# A nanobody against uroporphyrin-III C-methyltransferase

The target was a uroporphyrin-III C-methyltransferase from Alphaproteobacteria, possibly a single domain of it, and the binder was a 114-residue nanobody. All structures and binding effects here were predicted by computation, with no experimental measurements behind them.

Target sequence: MHSPISIGRVYEPSSPDDGLRVLVDRLWPRGLSKNEAAVDLWPKDITPSSELRKLYHSGSMSWDDFYKAYQRELNAADDALQAFEQTVSGRCLRLLTAAKNLERNHAVVLREVLLRRARG

Starting design: QVQLVESGGGLVQVGGSLRLSCVVSGSVDDDSNMGWYRQAPGKRREMVADISFFGSKYYAGSVKGRFTISRDNAKKTSYLQMNNVKPEDTGVYYCRLVDDDEYWGQGTQVTVSS

Backbone model:
């Protein structure tokens, strides 16, 4: 597969094919040492805000509303996104999260934003 | 409880160097990230540099190659080494610490004169 950005659980073993391993959770994964996680980058500035994360996890916000709200946060975080993009320039990424649902989580939103920004 | 205190700001000539420090007091987790933001008069606060607790570094494009962020976890301190400063680097520099929440320092003024 030639996707420049993949998504996985931080608890899964690392693979040589992962490229840069980027933790996209605001909090460090429970029960996982730095060495075990093999995380290369932890750009907390482009993760969902504490407020947004708490609203979603409390059940006060639908997935669709979270999706839109996180996109708005990312659109307002251009400086942080540019710094991240310059840091990772030209390399494949694996976005890592402790979230169990890999189809509906913030890493999916971030991946879409990063890919959209790369196409111009 | 958590307090961030910046120091090292002041006047510096164009092309000169300045080192900012930020000391964290209070109880914070070892997994916090530390960073520096700046704000010029009439502009929004912008990211300058960030460093994770394990040492990954991020820089705004406007300072990359001129500024260096570092941290000393034993001293709970982050540093911003500013080299080859330009007039556009003038502003108030704020230390930021992020764990689950985020914390800001009071700011320290940096003024670049020609």
């Amino acid at each position: 597969m030639h996707s420049p950005i993949s998504i996985g659980r931080v608890y899964e073993p690392s693979s040589p094919d992962d490229g840069l391993r980027v933790l996209v959770d605001r909090l460090w994964p429970r029960g996982l040492s730095k060495n075990e996680a093999a995380v290369d980058l932890w750009p907390k500035d482009i993760t969902p805000s504490s407020e947004l994360r708490k609203l979603y996890h409390s059940g006060s916000m639908s997935w669709d509303d979270f999706y839109k709200a996180y996109q708005r946060e990312l659109n307002a975080a251009d400086d942080a996104l540019q710094a991240f993009e310059q840091t990772v320039s030209g390399r494949c990424l694996r976005l890592l999260t402790a979230a169990k649902n890999l189809e509906r989580n913030h890493a999916v939103v971030l991946r879409e934003v990063l890919l959209r920004r790369a196409r111009g | 409880q958590v307090q961030l205190v910046e120091s090292g700001g002041g006047l510096v000539q164009v092309g000169g160097s300045l080192r900012l420090s930020c000391v964290v007091s209070g109880s914070v987790d070892d997994d916090s990230n530390m960073g520096w933001y700046r704000q010029a008069p009439g502009k929004r606060r912008e990211m300058v540099a960030d460093i994770s607790f394990f040492g990954s570094k991020y820089y705004a494009g406007s300072v990359k190659g001129r500024f260096t962020i570092s941290r000393d976890n034993a001293k709970k301190t982050s540093y911003l080494q500013m080299n080859n400063v330009k007039p556009e680097d003038t502003g108030v520099y704020y230390c930021r610490l992020v764990d689950d929440d985020e914390y800001w320092g009071q700011g320290t003024q940096v003024t670049v004169s020609s």

Residues are numbered sequentially along each chain, not by an antibody scheme.

The starting design lay across the target's loops and neighbouring helices. In CDR2, Phe53 and Phe54 rested against the target's Trp42 and the loop residues around it, while Tyr58 reached the helix carrying Phe84 and Thr87. CDR1 met the target's Trp42 and Lys44. The binder's framework Tyr37 hydrogen-bonded to the target's Asp45, which also formed a salt bridge with Arg96 of CDR3. Further along CDR3, Asp100 paired with the target's Arg53 and Lys54.

## CDR2 and CDR3 on either side of the target's Pro43

The first variant combined S56G and V98I. The binder's Ser56 had touched the target's Leu41 and hydrogen-bonded to the backbone of Asp40, while Val98 had lain against Lys44 and bonded to it through the backbone. The variant ranked far worse than the starting design. The model could not place it reliably, so neither swap could be singled out.

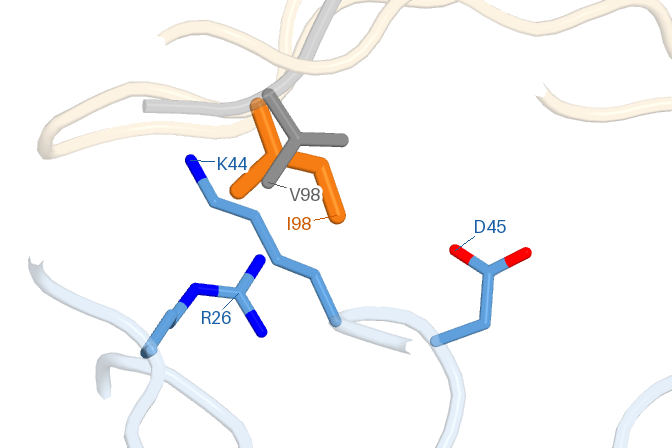
V98I laid onto the earlier pose, with the old side chain gray, the new one orange and the target's Arg26, Lys44 and Asp45 blue. The close-ups each come from a single predicted structure, whose polar contacts are dashed; some don't hold up in repeat predictions, and the text doesn't count them.

Next came S32G with Y58I. Ser32 in CDR1 had only grazed the target's Lys44, whereas Tyr58 had covered Leu41, Pro43, Phe84 and Thr87 and hydrogen-bonded to the backbone of Trp42. This variant came out ahead in the prediction and became the best design so far. Gly32 remained peripheral, and Ile58 sat on the target's Pro43, Ala83 and Phe84. The binder's Met47 gained a backbone hydrogen bond to Asp79, and its Glu46 no longer lay close to that like charge. A compact hydrophobic side chain may have let the binder settle better against the helix, though glycine could have shared the credit.

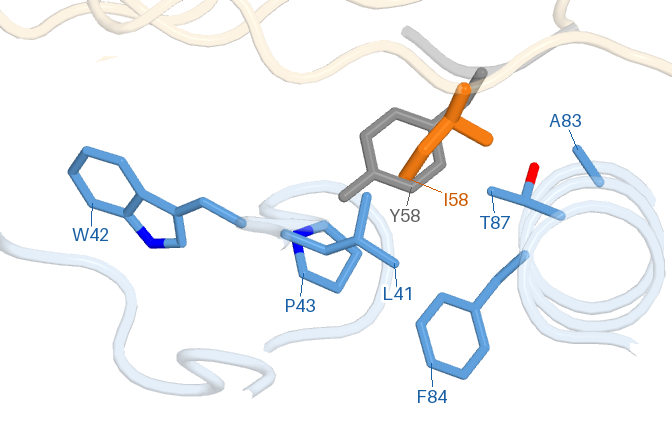
Y58I beside the target's Leu41, Trp42, Pro43, Ala83, Phe84 and Thr87.

R96Y replaced the CDR3 arginine that paired with the target's Asp45 but also sat near the positive Arg26. It scored far below the best design so far, and no dependable pose emerged. The salt bridge was probably worth more than any relief from repulsion.

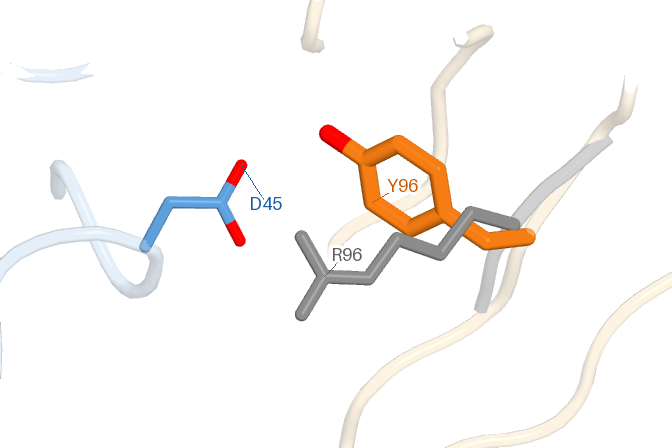
R96Y laid onto the earlier pose, near the target's Asp45.

V98I was then tried alone, at the valine lying against the target's Lys44. The result was expected to be a stronger binder, and the swap was kept. Ile98 preserved the backbone hydrogen bond and extended its packing to the target's Arg26 and Asp45. The extra carbon plausibly filled space along the nonpolar stems of these charged side chains. The same swap had done poorly with S56G in the starting design, so its value seemed to depend on context.

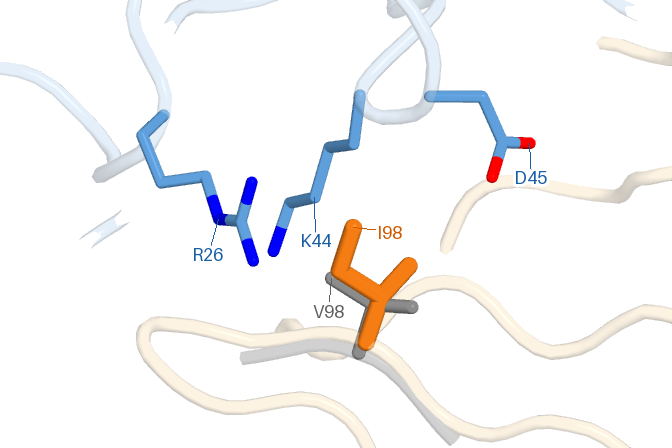
V98I among the target's Arg26, Lys44 and Asp45.

## The fringes of the interface and the helix contact

S52N and D101N changed lightly engaged residues. The binder's Ser52 had brushed the target's Trp42, and Asp101 by then only skimmed Arg26 and Ser50. The pair ranked far worse. Asn52 packed against Trp42, but the binder's Phe54 lost that tryptophan and Ser56 lost Leu41, while Asn101 stayed marginal. The larger residue at 52 may have displaced its neighbours, or removing a negative charge near a basic patch may have hurt.

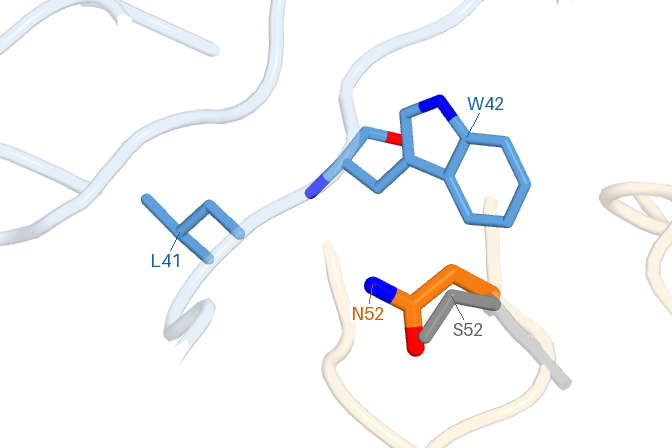
S52N next to the target's Leu41 and Trp42.

G32Q enlarged the glycine at the edge of the target's Lys44, and I58Y returned tyrosine to the spot on Pro43, Ala83 and Phe84. By the model, this variant was far less likely to bind, and its position was uncertain. That agreed with a preference for smaller residues here, without showing which site mattered.

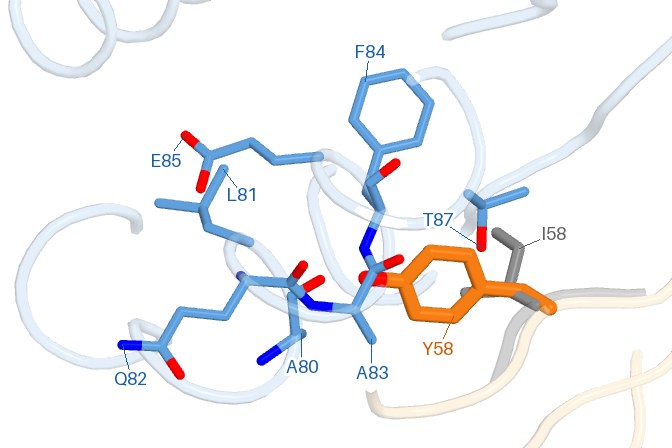
I58Y laid onto the earlier pose, by the target's Ala80, Ala83, Phe84 and Thr87.

## Charges around the target's Arg26 and Asp45

E102D shortened the CDR3 glutamate that formed a salt bridge with the target's Arg26. It came out far behind in the prediction, with no trustworthy placement. Since the charge was unchanged, reach was a likely explanation: aspartate is one carbon shorter.

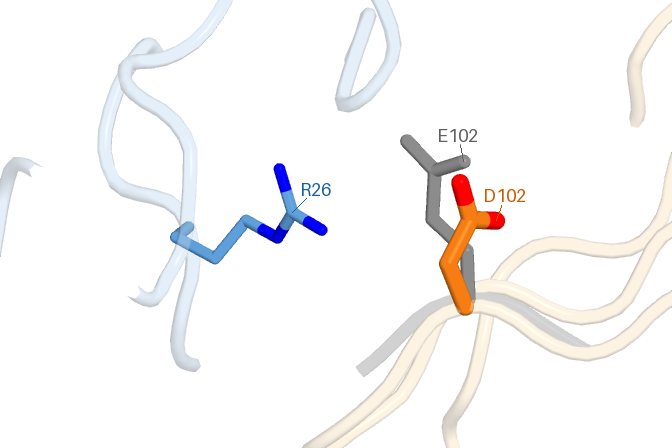
E102D laid onto the earlier pose, near the target's Arg26.

R96Y was tried again, now with Ile98 present and Arg96 still paired with the target's Asp45. It ranked far worse and again could not be positioned reliably. Tyrosine apparently could not stand in for a positive charge in either background.

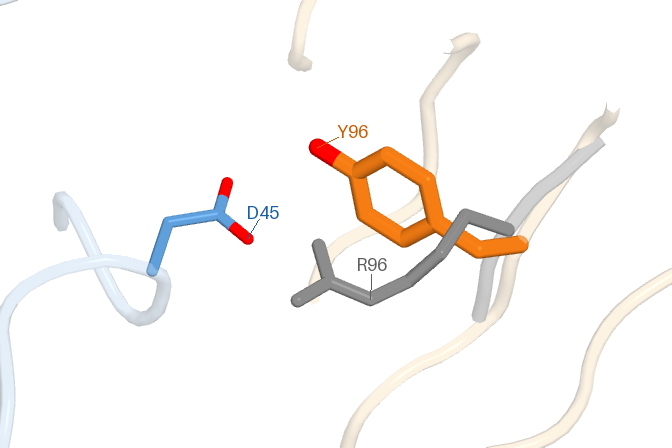
R96Y and the target's Asp45, with the variant laid onto the earlier pose.

Another variant joined N33D to E102S. The binder's Asn33 had hydrogen-bonded to the backbone of the target's Trp42 and touched Lys44, and Glu102 had paired with Arg26. It was predicted to be a much weaker binder. Asp33 kept the bond to Trp42, but Ser102 lay against Asp45 and the pose shifted, bringing the framework onto the target's Gln86. The binder's Tyr37 lost its hydrogen bond to Asp45, and Asp31 its backbone bond to Lys44. Losing the Arg26 salt bridge may have let the binder slide, though the new charge at 33 could also have contributed.

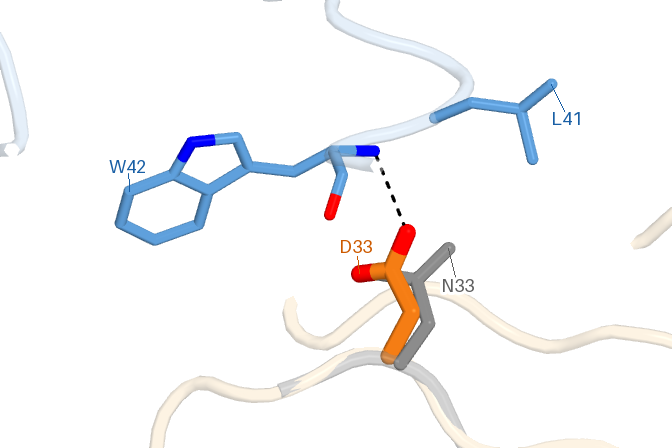
N33D by the target's Leu41 and Trp42, with the old binder laid onto the new pose.

## The aromatic patch around the target's Trp42

D50E and F53L both fell in CDR2. The binder's Asp50 had sat close to the like-charged Asp45 of the target, and Phe53 had pressed on Trp28, Lys34 and Trp42. The variant scored far below the best design so far and had no credible pose. Glutamate would have kept the repulsion while adding bulk, and leucine offers tryptophans less flat surface, so either could have been responsible.

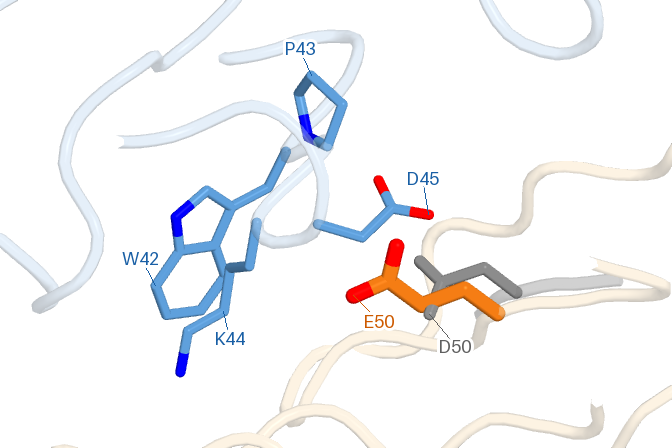
D50E near the target's Trp42, Pro43, Lys44 and Asp45.

F54Y was paired with D99Q. The binder's Phe54 had rested on the target's Val39 and Trp42, and Asp99 had made a backbone hydrogen bond to Arg26. The pair ranked far worse, and the model found no firm placement. A hydroxyl had entered a hydrophobic contact and a negative charge had left the vicinity of an arginine, and the effects could not be separated.

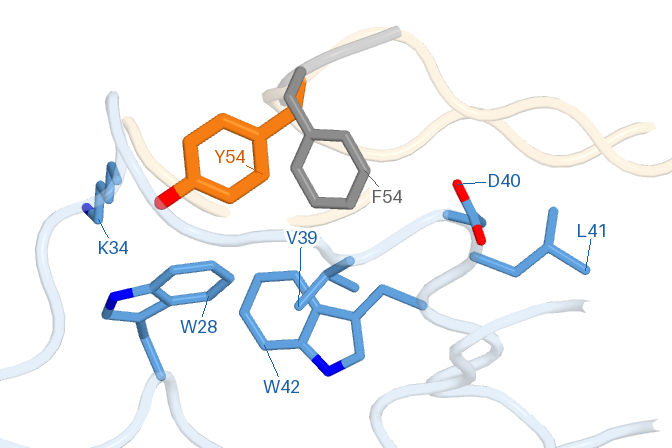
F54Y laid onto the earlier pose, among the target's Trp28, Val39 and Trp42.

The same F54Y swap was then combined with Y59F, at a binder tyrosine that only skirted the target's Ala83, Gln86 and Thr87. This variant came out far behind in the prediction, also without a reliable pose. Suspicion fell on the shared Tyr54, although it had not been isolated.

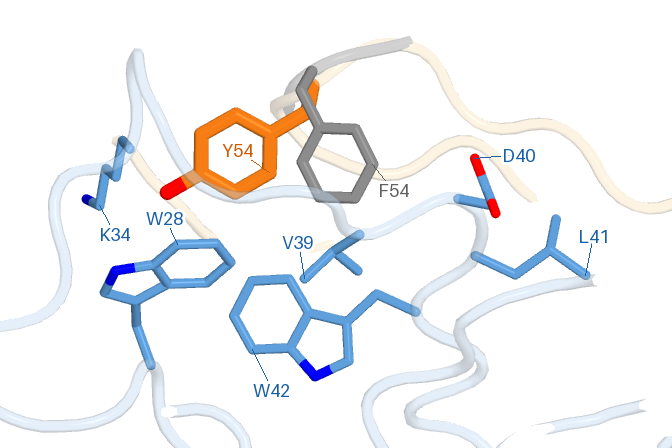
F54Y laid onto the earlier pose, by the target's Val39, Leu41 and Trp42.

F54Y next appeared with D100I. The binder's Asp100 had formed salt bridges with the target's Arg53 and Lys54, hydrogen-bonded to Ser50, touched Leu27 and bonded to Arg26 through the backbone. By the model, the variant was much less likely to bind, and its pose was unresolved. Isoleucine cannot make those polar side-chain interactions, but with Tyr54 present their value remained unknown.

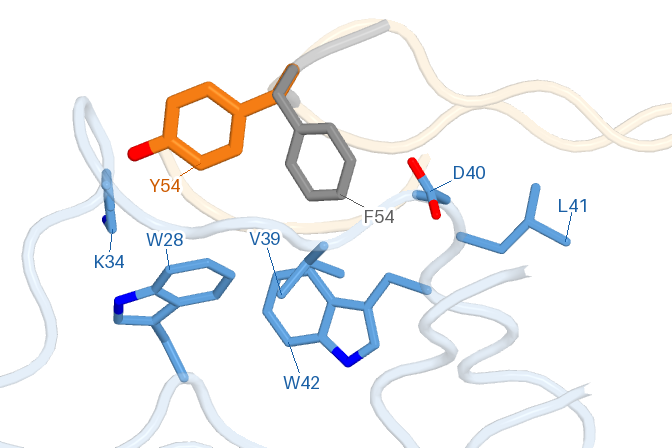
F54Y laid onto the earlier pose, near the target's Trp28, Lys34 and Trp42.

## CDR1 and the far end of CDR2

G32Y put a large ring where the binder's glycine had hardly met the target's Lys44. It scored far below the best design so far and could not be placed with confidence. Together with the glutamine variant, this suggested that position 32 had little room, or that the loop benefited from glycine's flexibility.

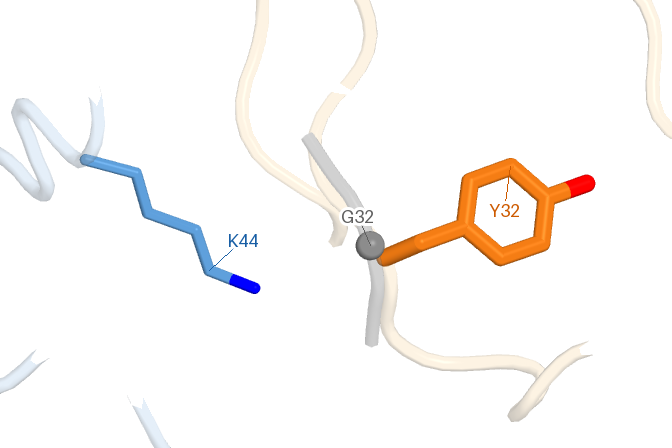
G32Y laid onto the earlier pose, beside the target's Lys44.

D31N came with S56I. The binder's Asp31 had formed a salt bridge with the target's Lys34, touched Trp42 and made a backbone bond to Lys44, while Ser56 had rested on Leu41. The variant was expected to be a far weaker binder. Asn31 kept only the backbone bond. Ile56 packed on Asp40 and Leu41, and the binder's Phe54 traded Val39 for Trp28 and Lys34. The lost salt bridge or crowding at 56 may have outweighed the added packing.

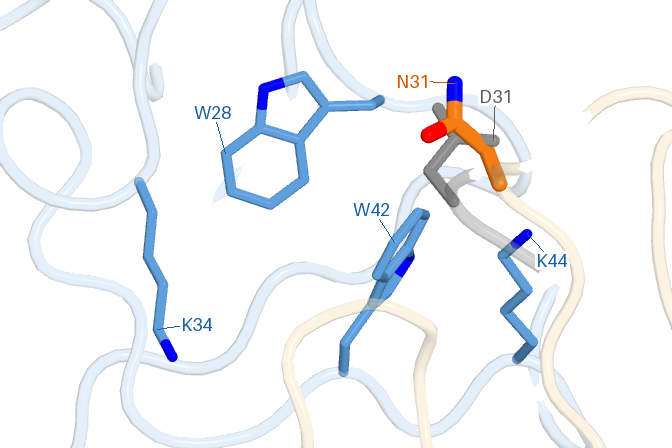
D31N among the target's Trp28, Lys34, Trp42 and Lys44.

S56G was then paired with Y59L, changing the serine on the target's Leu41 and the tyrosine at the edge of Ala83, Gln86 and Thr87. The variant ranked better and became the best design so far. Gly56 made little contact, but the binder's Phe54 now also reached the target's Asp40 and Leu41, and Leu59 formed a backbone hydrogen bond to Thr87. Trimming both side chains may have let CDR2 lie closer. Neither swap was isolated, and S56G had been part of a poorly ranked pair earlier, so glycine was no general remedy.

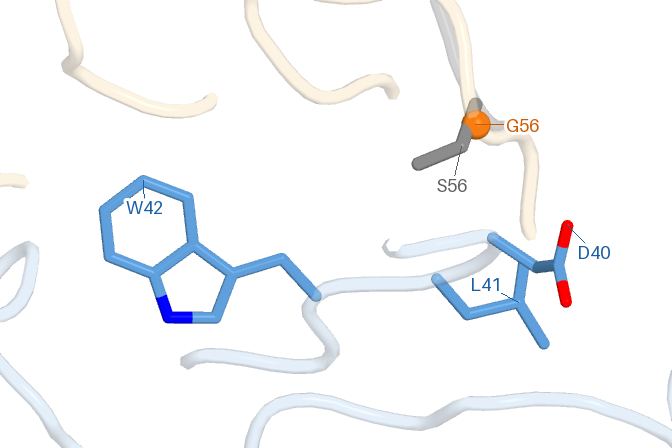
S56G beside the target's Asp40, Leu41 and Trp42.

## The central strand from the target's Val39 to Asp45

D50H replaced the binder aspartate that sat near the target's negative Asp45. It came out far behind in the prediction. His50 did hydrogen-bond to Asp45, but the binder's Tyr37 lost its own bond there, Phe53 left Trp28 and Met47 left Ala80. The bulkier residue seemed to disturb more than it repaired.

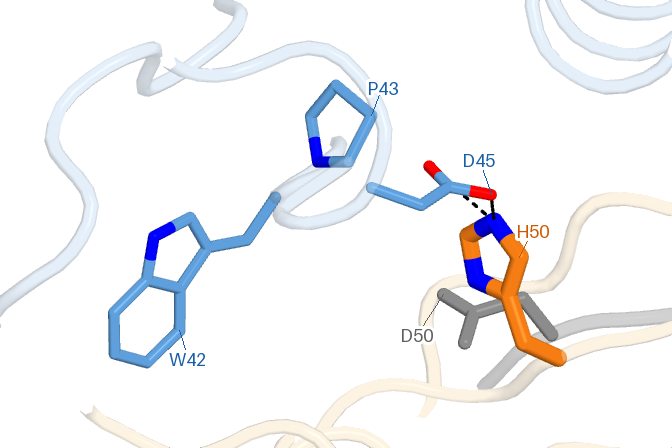
D50H near the target's Trp42, Pro43 and Asp45.

N33Q lengthened the CDR1 residue that bonded to the backbone of the target's Trp42 and touched Lys44. It scored far below the best design so far. Gln33 bonded instead to Asp45 and the backbone of Lys44, and new salt bridges appeared elsewhere. However, the binder's Tyr37 again lost Asp45, and Met47 lost its bond to Asp79. The longer side chain probably pulled the hydrogen-bond network out of register.

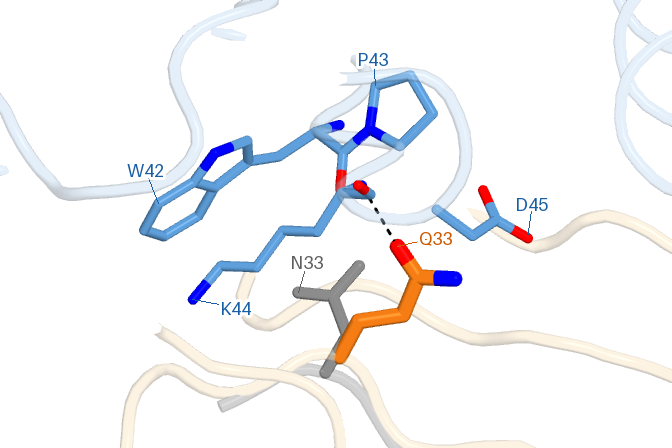
N33Q along the target's Trp42, Pro43, Lys44 and Asp45.

F54Y was also tested alone, with Phe54 now covering the target's Val39, Asp40, Leu41 and Trp42. It ranked far worse. Tyr54 gained a hydrogen bond to the backbone of Trp42 but no longer packed on Asp40 or Leu41. Accommodating the hydroxyl likely cost the ring its fit, consistent with every earlier variant carrying it.

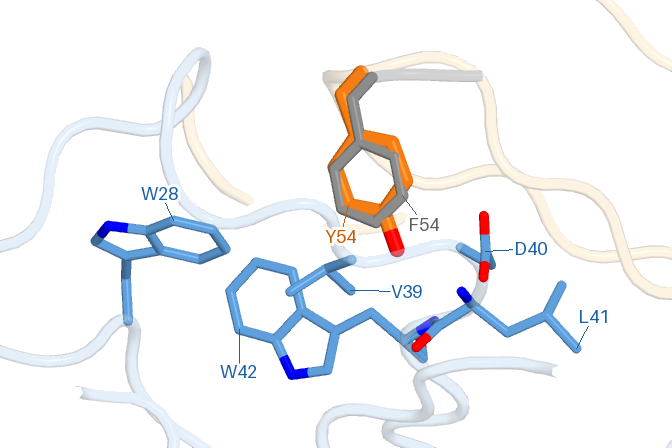
F54Y among the target's Trp28, Val39, Asp40, Leu41 and Trp42.

## What the target wants from a binder

The best design overall carried S32G, S56G, Y58I, Y59L and V98I. It ranked far better than the start, and its interface was predicted with confidence.

Final design: QVQLVESGGGLVQVGGSLRLSCVVSGSVDDDGNMGWYRQAPGKRREMVADISFFGGKILAGSVKGRFTISRDNAKKTSYLQMNNVKPEDTGVYYCRLIDDDEYWGQGTQVTVSS

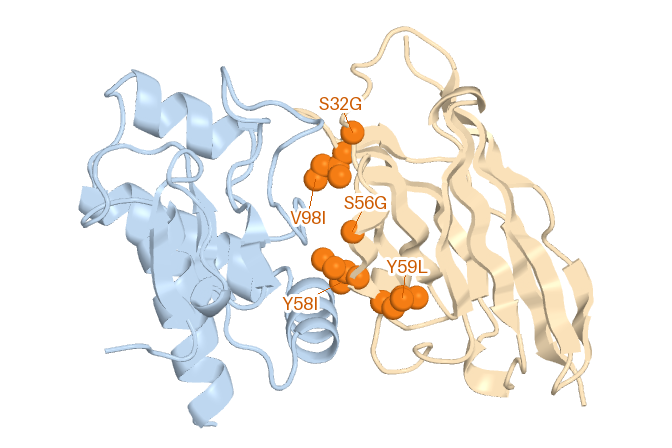
The final complex, with the target pale blue, the binder pale orange and the side chains that differ from the start as orange spheres.

The predictions favored a close hydrophobic fit: binder Phe54 on the target's Val39 to Trp42, Ile58 on Pro43 and the Phe84 helix, and Ile98 between Arg26 and Lys44. Phe53 lay against Trp28 and Trp42, though it was never changed alone. Glycine at binder positions 32 and 56 and leucine at 59 suited this arrangement, on the evidence of paired swaps.

Around that core, the model preferred polar side chains of the right charge and length: binder Arg96 for the target's Asp45, Glu102 for Arg26, and Asn33 for the Trp42 backbone. The binder's Asp31 and Asp100 also met basic target residues, but their individual worth was not established. Its Tyr37 hydrogen bond to Asp45 was lost in several poorly ranked variants and looked worth preserving.

The predictions argued against added bulk at binder positions 32, 33 and 50, a hydroxyl on the ring at 54, and removing or shortening the charged partners of the target's Asp45 and Arg26. A new hydrogen bond did not pay when it displaced the contacts already holding the modelled pose.